# Substitutions in a nanobody against a Zobellviridae coil containing protein

The surface this nanobody covers is one face of a helix, together with a neighbouring strand and loops, on a coil containing protein from unclassified Zobellviridae. It is rich in glutamates, with a lysine and a few hydrophobic side chains among them.

Target sequence, possibly one domain of the protein: MFSKDTNIIRGHSEREVERKVKEFIYVREESRDEEWEAHPEGVQYQPARLFGHKPWFCVVSRVKSDV

Starting nanobody: EVQLLESGGGEVQPGGSLRLSCAASGFTISDERMSWYRQAPGKQREWVSTIYESGSTRYAESVKGRFTISRDNAKNTLYLQMSSLRAEDTAVYYCATLLSTRPPGSNFPIARYWGQGTLVTVKP

Folding the sequences together gives this model.
Amino acid sequence: MFSKDTNIIRGHSEREVERKVKEFIYVREESRDEEWEAHPEGVQYQPARLFGHKPWFCVVSRVKSDV
Amino acid sequence: EVQLLESGGGEVQPGGSLRLSCAASGFTISDERMSWYRQAPGKQREWVSTIYESGSTRYAESVKGRFTISRDNAKNTLYLQMSSLRAEDTAVYYCATLLSTRPPGSNFPIARYWGQGTLVTVKP
């Protein structure tokens, strides 16, 4: 059995979230040797008080190595 | 249709050299960060090198000074020039990129696309 680290990347627009997700994934690989992937639902819109003016989001998860 | 096709792997003596190629179709490689990864038997896949849209490059510490990432935009092809090869470089090498593809009627997906891999074996 495995578990995944997850993160929620938020932003003011679809493009801002796309840019942040790609940057997050690349930085984690290059600096930490951690492989991450975006969830297949992609960039989504959900207004919520906790997000302020950042209603766009994408969920990312760390890929576990199952050798 | 997005495709990545690696080639150039093979057997090589220690200290030898190989050049890997990754032919891309369905997108323009100069618009994207392009990366090489490798996976040795029984190990987790590890990042090797990235070439940025700007042409700037980064390398894992284990390969700095021995490997050179490059691209030919006219051929839409990514390369990895490997030299001073060692036994620990034995692995399947993959090229990869993150693409935002938007099929009709869906959210804004972000997916990593991988090639099939090419095997590099450094003989004892």

Numbering is sequential along each chain and follows no antibody scheme. All structures and outcomes here come from computation, and none has been checked by experiment. Each candidate makes one substitution in the current lead, the best design so far, and is compared with it.

## CDR3 along the helix and adjoining loop

What does R to Q at position 112 of the binder do?

This candidate is predicted to bind far worse. In the starting design, R112 forms a salt bridge with target E29 and a hydrogen bond to the backbone of target W36. With glutamine, no reliable arrangement of the complex emerges. The shorter, neutral side chain probably cannot serve both partners, and R112 stays.

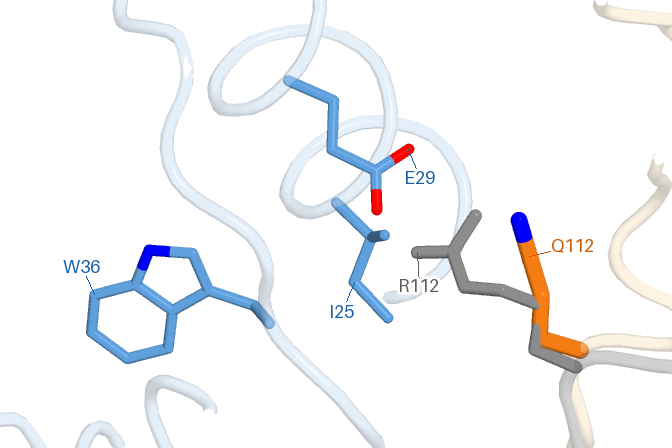
R to Q at position 112, with the old side chain gray, the new one orange, and target I25, E29 and W36 blue. Here and below, any dashes link polar atoms that lie close in one sampled model; the text follows the consensus of the predictions, so the two can differ.

How does F to L at position 108 fare?

Predicted affinity is higher, and this candidate becomes the current lead. Like phenylalanine, leucine rests against target E18 and V43 and makes a backbone-to-backbone hydrogen bond with V43. It also reaches target E14, which suggests that a smaller, flexible side chain settles more easily between helix and loop.

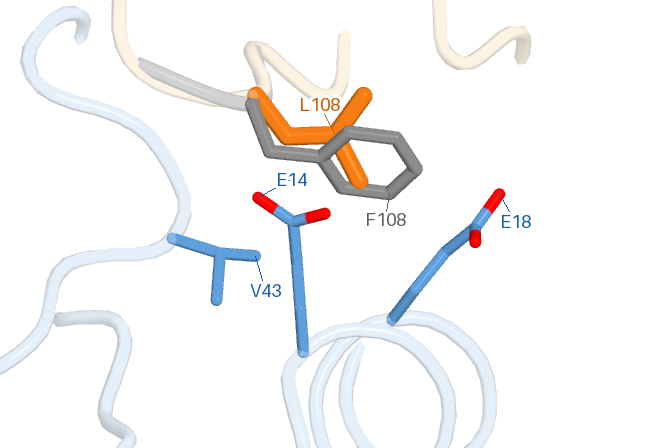
F to L at position 108, beside target E14, E18 and V43.

What follows from I to Y at position 110?

The result is a poorer predicted binder, so I110 remains. Isoleucine lies against target E18, V21, K22 and V43. Tyrosine keeps V21 and K22, trades the others for I25 and A38, and hydrogen-bonds to the A38 backbone. Binder N107 and P109 gain contacts, but three binder links disappear: S100 to target E18, N107 to target E41 and L108 to target E14. The ring appears to displace the surrounding loop.

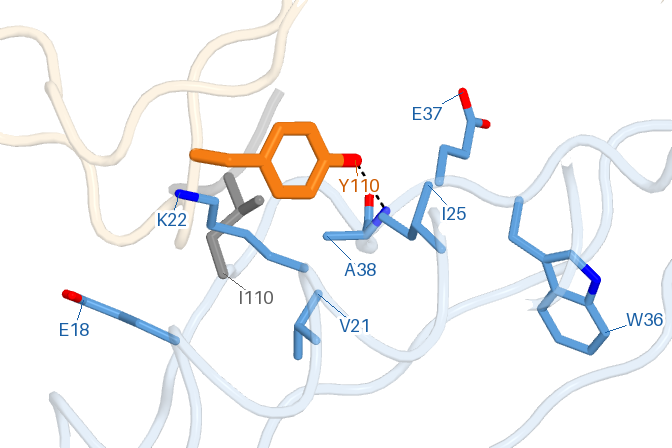
I to Y at position 110, among target residues including E18, V21, K22, I25 and A38.

What is the effect of S to K at position 100?

It is predicted to destabilize the complex greatly and is dropped. Serine sits against target E18 and hydrogen-bonds to both E18 and K22, whereas the lysine candidate cannot be placed with confidence. Although lysine could pair with a glutamate, here it would probably crowd the site and repel target K22.

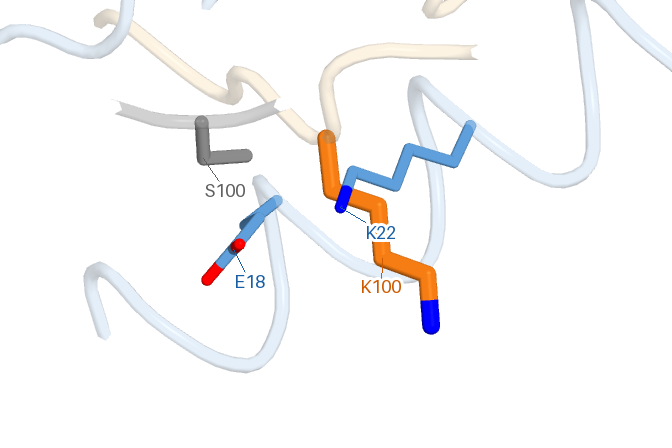
S to K at position 100, with the variant laid onto the earlier design's pose near target E18 and K22.

How does L to P at position 108 compare with the current lead?

It is predicted to bind worse, and leucine is kept. Proline only grazes target P40, giving up the contacts with E14, E18 and V43. Binder S100, R102 and N107 each lose a polar contact too. Proline has no backbone NH and restricts the chain's shape, either of which could undo the pairing with target V43.

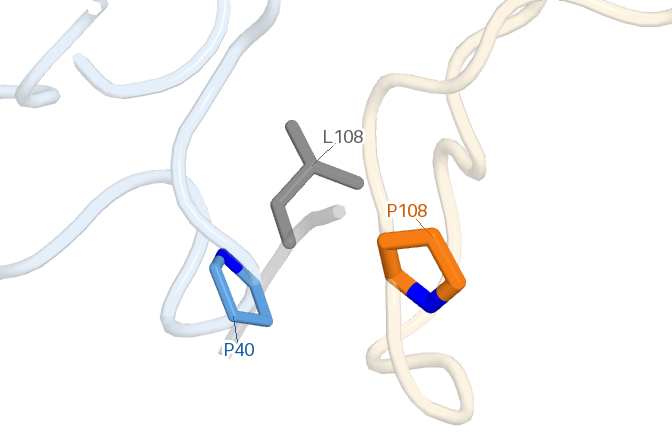
L to P at position 108, with the old binder laid onto the new pose near target P40.

What happens with L to F at position 99?

Predicted affinity is much lower, so L99 stays. Leucine makes no consistent contact with the target, yet phenylalanine leaves the complex without a dependable structure. Direct contacts do not explain this; the ring may disturb the fold of CDR3.

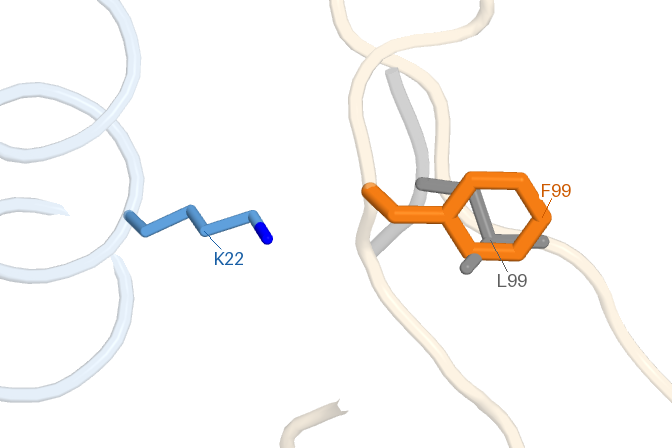
L to F at position 99, shown with target K22.

What does L to Y at position 108 bring?

The substitution is predicted to be harmful and is set aside. Tyrosine touches target E14 but loses E18 and V43, including the backbone hydrogen bond. The bonds from binder S100 to target K22 and from binder N107 to target E41 also go. The larger side chain may fit this site less well.

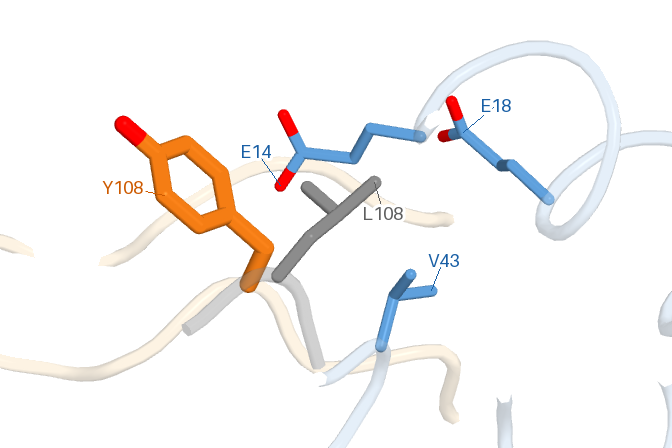
L to Y at position 108, beside target E14, E18 and V43.

## CDR1 and CDR3 on the helix face

In CDR1, how does R to V at position 33 turn out?

This candidate is a better predicted binder and becomes the current lead, carrying V33 and L108. Valine gives up arginine's salt bridge with target E23 while keeping the packing and backbone hydrogen bond with target Y26. An exposed salt bridge can be worth little, and a compact side chain may lose less freedom on binding, though the contacts alone do not explain the gain.

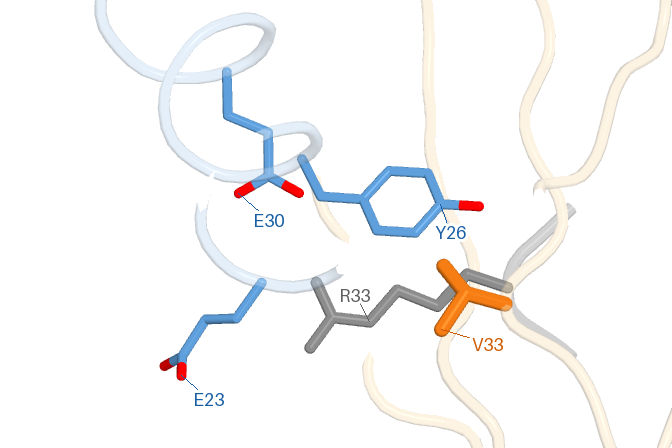
R to V at position 33, with target E23, Y26 and E30.

Back in CDR3, what comes of I to L at position 110?

The candidate is predicted to bind far worse, and isoleucine is retained. Both residues lie against target E18, V21 and K22, so the contacts offer no explanation. Isoleucine branches closer to the backbone than leucine or tyrosine, and that shape may matter here.

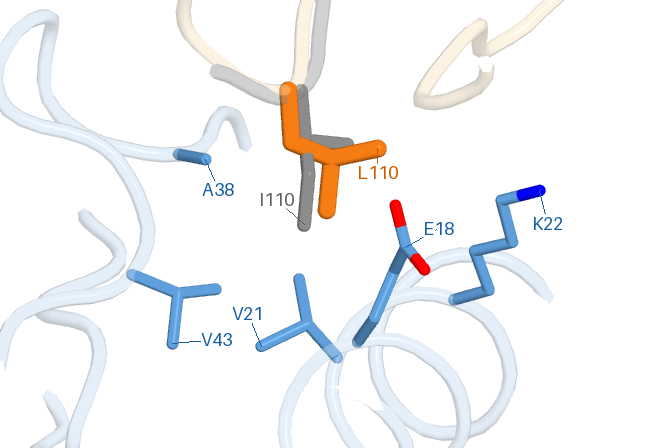
I to L at position 110, among target E18, V21, K22, A38 and V43.

With V33 now in the binder, how does L to Y at position 108 fare?

Predicted affinity is again lower, and L108 stays. This time tyrosine preserves leucine's contacts with target E14, E18 and V43, including the backbone bond, and adds a hydrogen bond to E18. Lost contacts therefore cannot explain both tyrosine results. Since phenylalanine also trails leucine, the site seems to prefer an aliphatic side chain to an aromatic one.

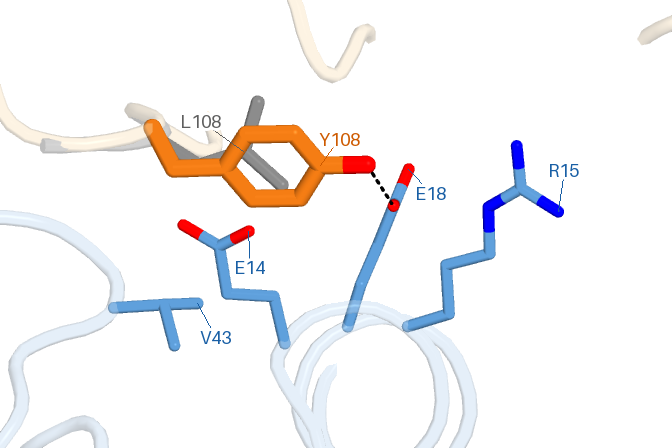
L to Y at position 108, with target E14, R15, E18 and V43.

What does V to T at position 33 do in CDR1?

It is predicted to be harmless, with about the same affinity, and the current lead keeps valine. Threonine makes the same packing contact and backbone hydrogen bond with target Y26. The two residues are alike in shape, so size and branching may count for more here than polarity.

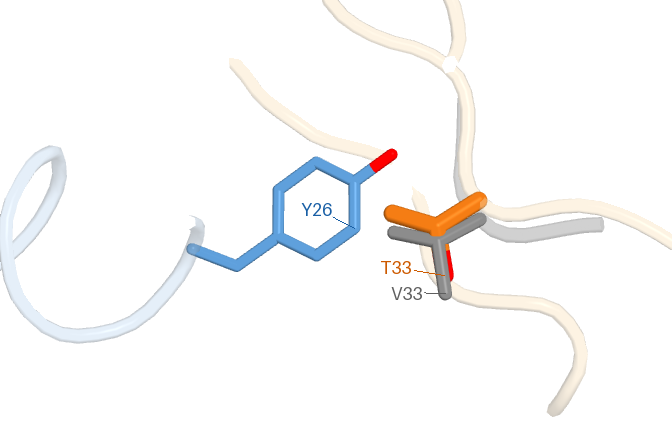
V to T at position 33, next to target Y26.

## CDR3 from its base to its tip

What is the result of N to R at position 107?

This is a poorer predicted binder, and it is not carried forward. Asparagine hydrogen-bonds to the backbone of target E41, while arginine merely brushes target E14, E41 and V43. A positive charge near glutamates apparently does not replace a well-placed hydrogen bond.

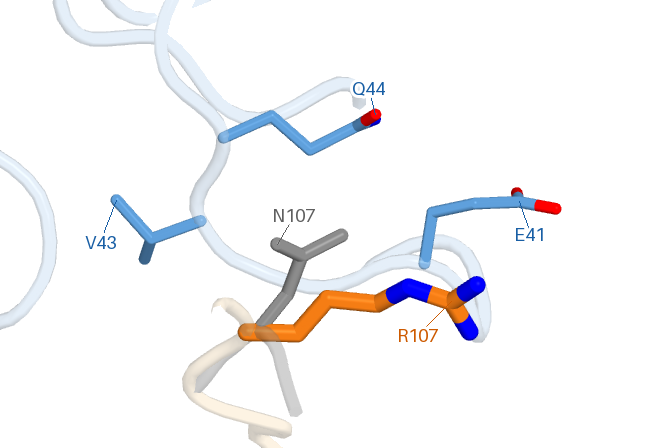
N to R at position 107, near target E41, V43 and Q44.

How does the complex respond to L to W at position 98?

Tryptophan is predicted to destabilize it severely, so L98 remains. Leucine nestles against target K22, I25 and Y26 and has a backbone hydrogen bond with Y26. The tryptophan candidate yields no trustworthy binding geometry, most likely because its double ring is too large for this patch of helix.

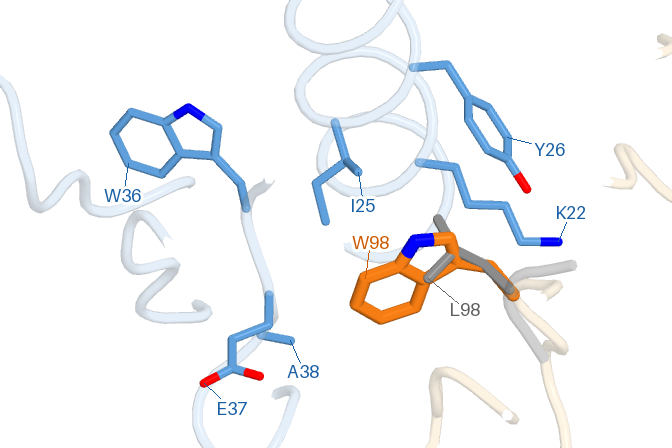
L to W at position 98, among target residues including K22, I25, Y26 and W36.

What about N to I at position 107?

The candidate is predicted to bind worse, leaving N107 in place. Isoleucine leans on target E41, but its side chain cannot form asparagine's hydrogen bond. A new hydrogen bond from binder Q44 to target S65 does not make up the difference. Both substitutions at 107 thus point to the value of the bond with the E41 backbone.

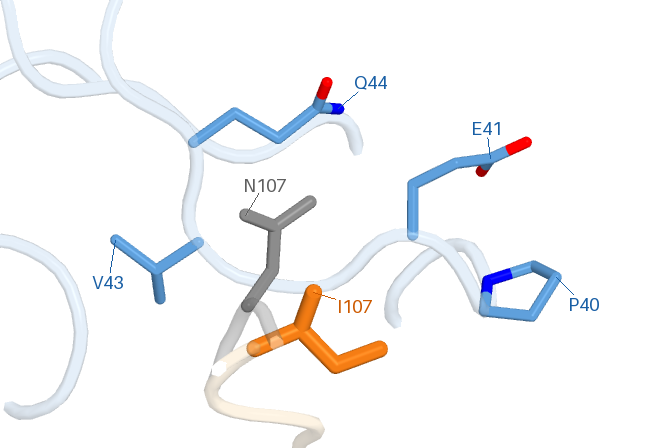
N to I at position 107, with target P40, E41, V43 and Q44.

At the base of CDR3, what does T to S at position 97 do?

Predicted affinity is essentially unchanged, and the current lead keeps threonine. Either residue makes only glancing contact with target Y26, so threonine's extra methyl group seems to contribute little.

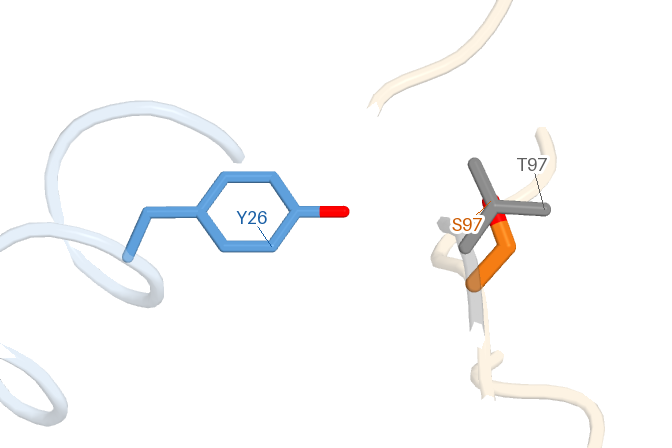
T to S at position 97, near target Y26.

How does R to A at position 102 turn out?

It is predicted to be harmful, so arginine stays. R102 forms a salt bridge with target E14, and alanine has no lasting contact with the target. Unlike the charge pair given up at binder position 33, this one appears to help hold the complex together.

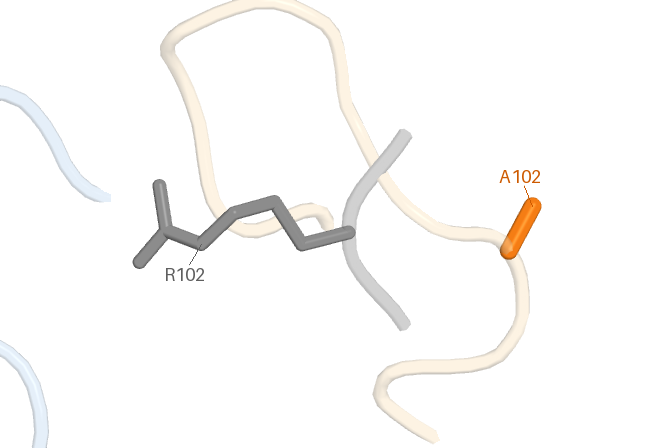
R to A at position 102, with the old binder laid onto the new pose and no target residue close enough to draw.

What follows from P to L at position 109?

This candidate is predicted to bind better and becomes the current lead. Proline skims target G42, and leucine extends that light contact to P40 and E41. Such faint contacts hardly explain the gain. Removing proline's constraint may also help the neighbouring binder residues L108 and I110 settle.

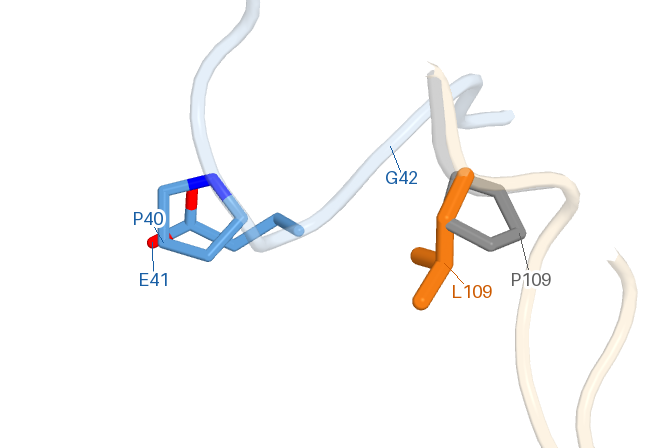
P to L at position 109, beside target P40, E41 and G42.

What is the effect of L to V at position 98?

The candidate is predicted to bind about equally well, and leucine is kept. Valine preserves the contacts with target K22, I25 and Y26, including the backbone hydrogen bond. Elsewhere, binder S35 gains a hydrogen bond to target E29 and binder W114 meets target E35, while binder I110 loses target K22. Position 98 seems to tolerate a smaller aliphatic residue far more readily than a bulky ring.

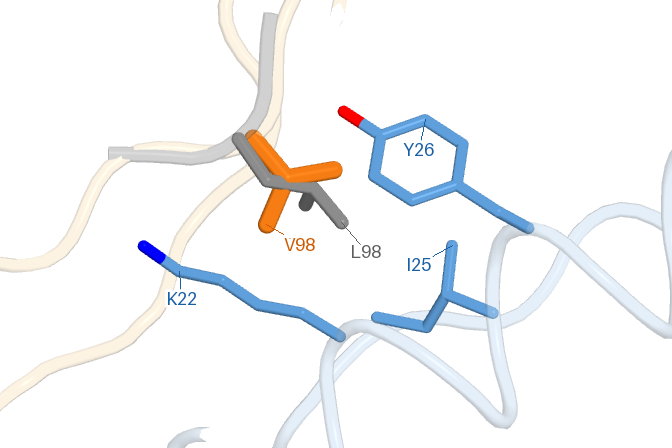
L to V at position 98, against target K22, I25 and Y26.

## The whole interface

The best design carries R to V at position 33, F to L at position 108 and P to L at position 109. It is predicted to bind far better than the starting nanobody, and its interface is modelled with confidence.

Its sequence: EVQLLESGGGEVQPGGSLRLSCAASGFTISDEVMSWYRQAPGKQREWVSTIYESGSTRYAESVKGRFTISRDNAKNTLYLQMSSLRAEDTAVYYCATLLSTRPPGSNLLIARYWGQGTLVTVKP

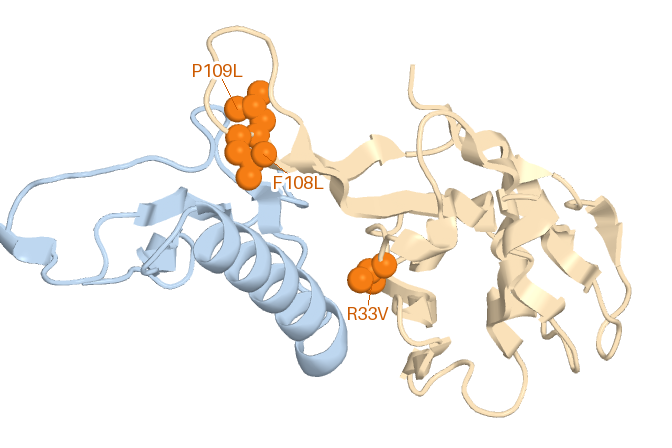
The whole final complex, with the target pale blue, the binder pale orange and the side chains that differ from the start as orange spheres.

The predictions favor a binder that lays modestly sized aliphatic side chains along the target helix. That means leucine or valine at 98 against target K22, I25 and Y26, leucine at 108 against target E14, E18 and V43, and specifically isoleucine at 110 over target V21. Valine or threonine suits position 33 beside target Y26, and leucine is preferred to proline at 109.

Around this core, the predictions favor precisely placed polar groups: binder R112 for target E29 and the W36 backbone, R102 for target E14, S100 for target E18 and K22, and N107 for the target's E41 backbone. Binder Y37, R45, W47, Y52 and R58 cover the acidic stretch from target E29 to E35, although no candidate tests them.

The substitutions to avoid, by these predictions, are aromatic rings at 98, 99, 108 and 110, proline at 108, leucine at 110 and the removal of arginine at 102 or 112. Acidic as the target surface is, adding positive charge at 100 or 107 in place of a short hydrogen-bonding side chain lowers predicted affinity.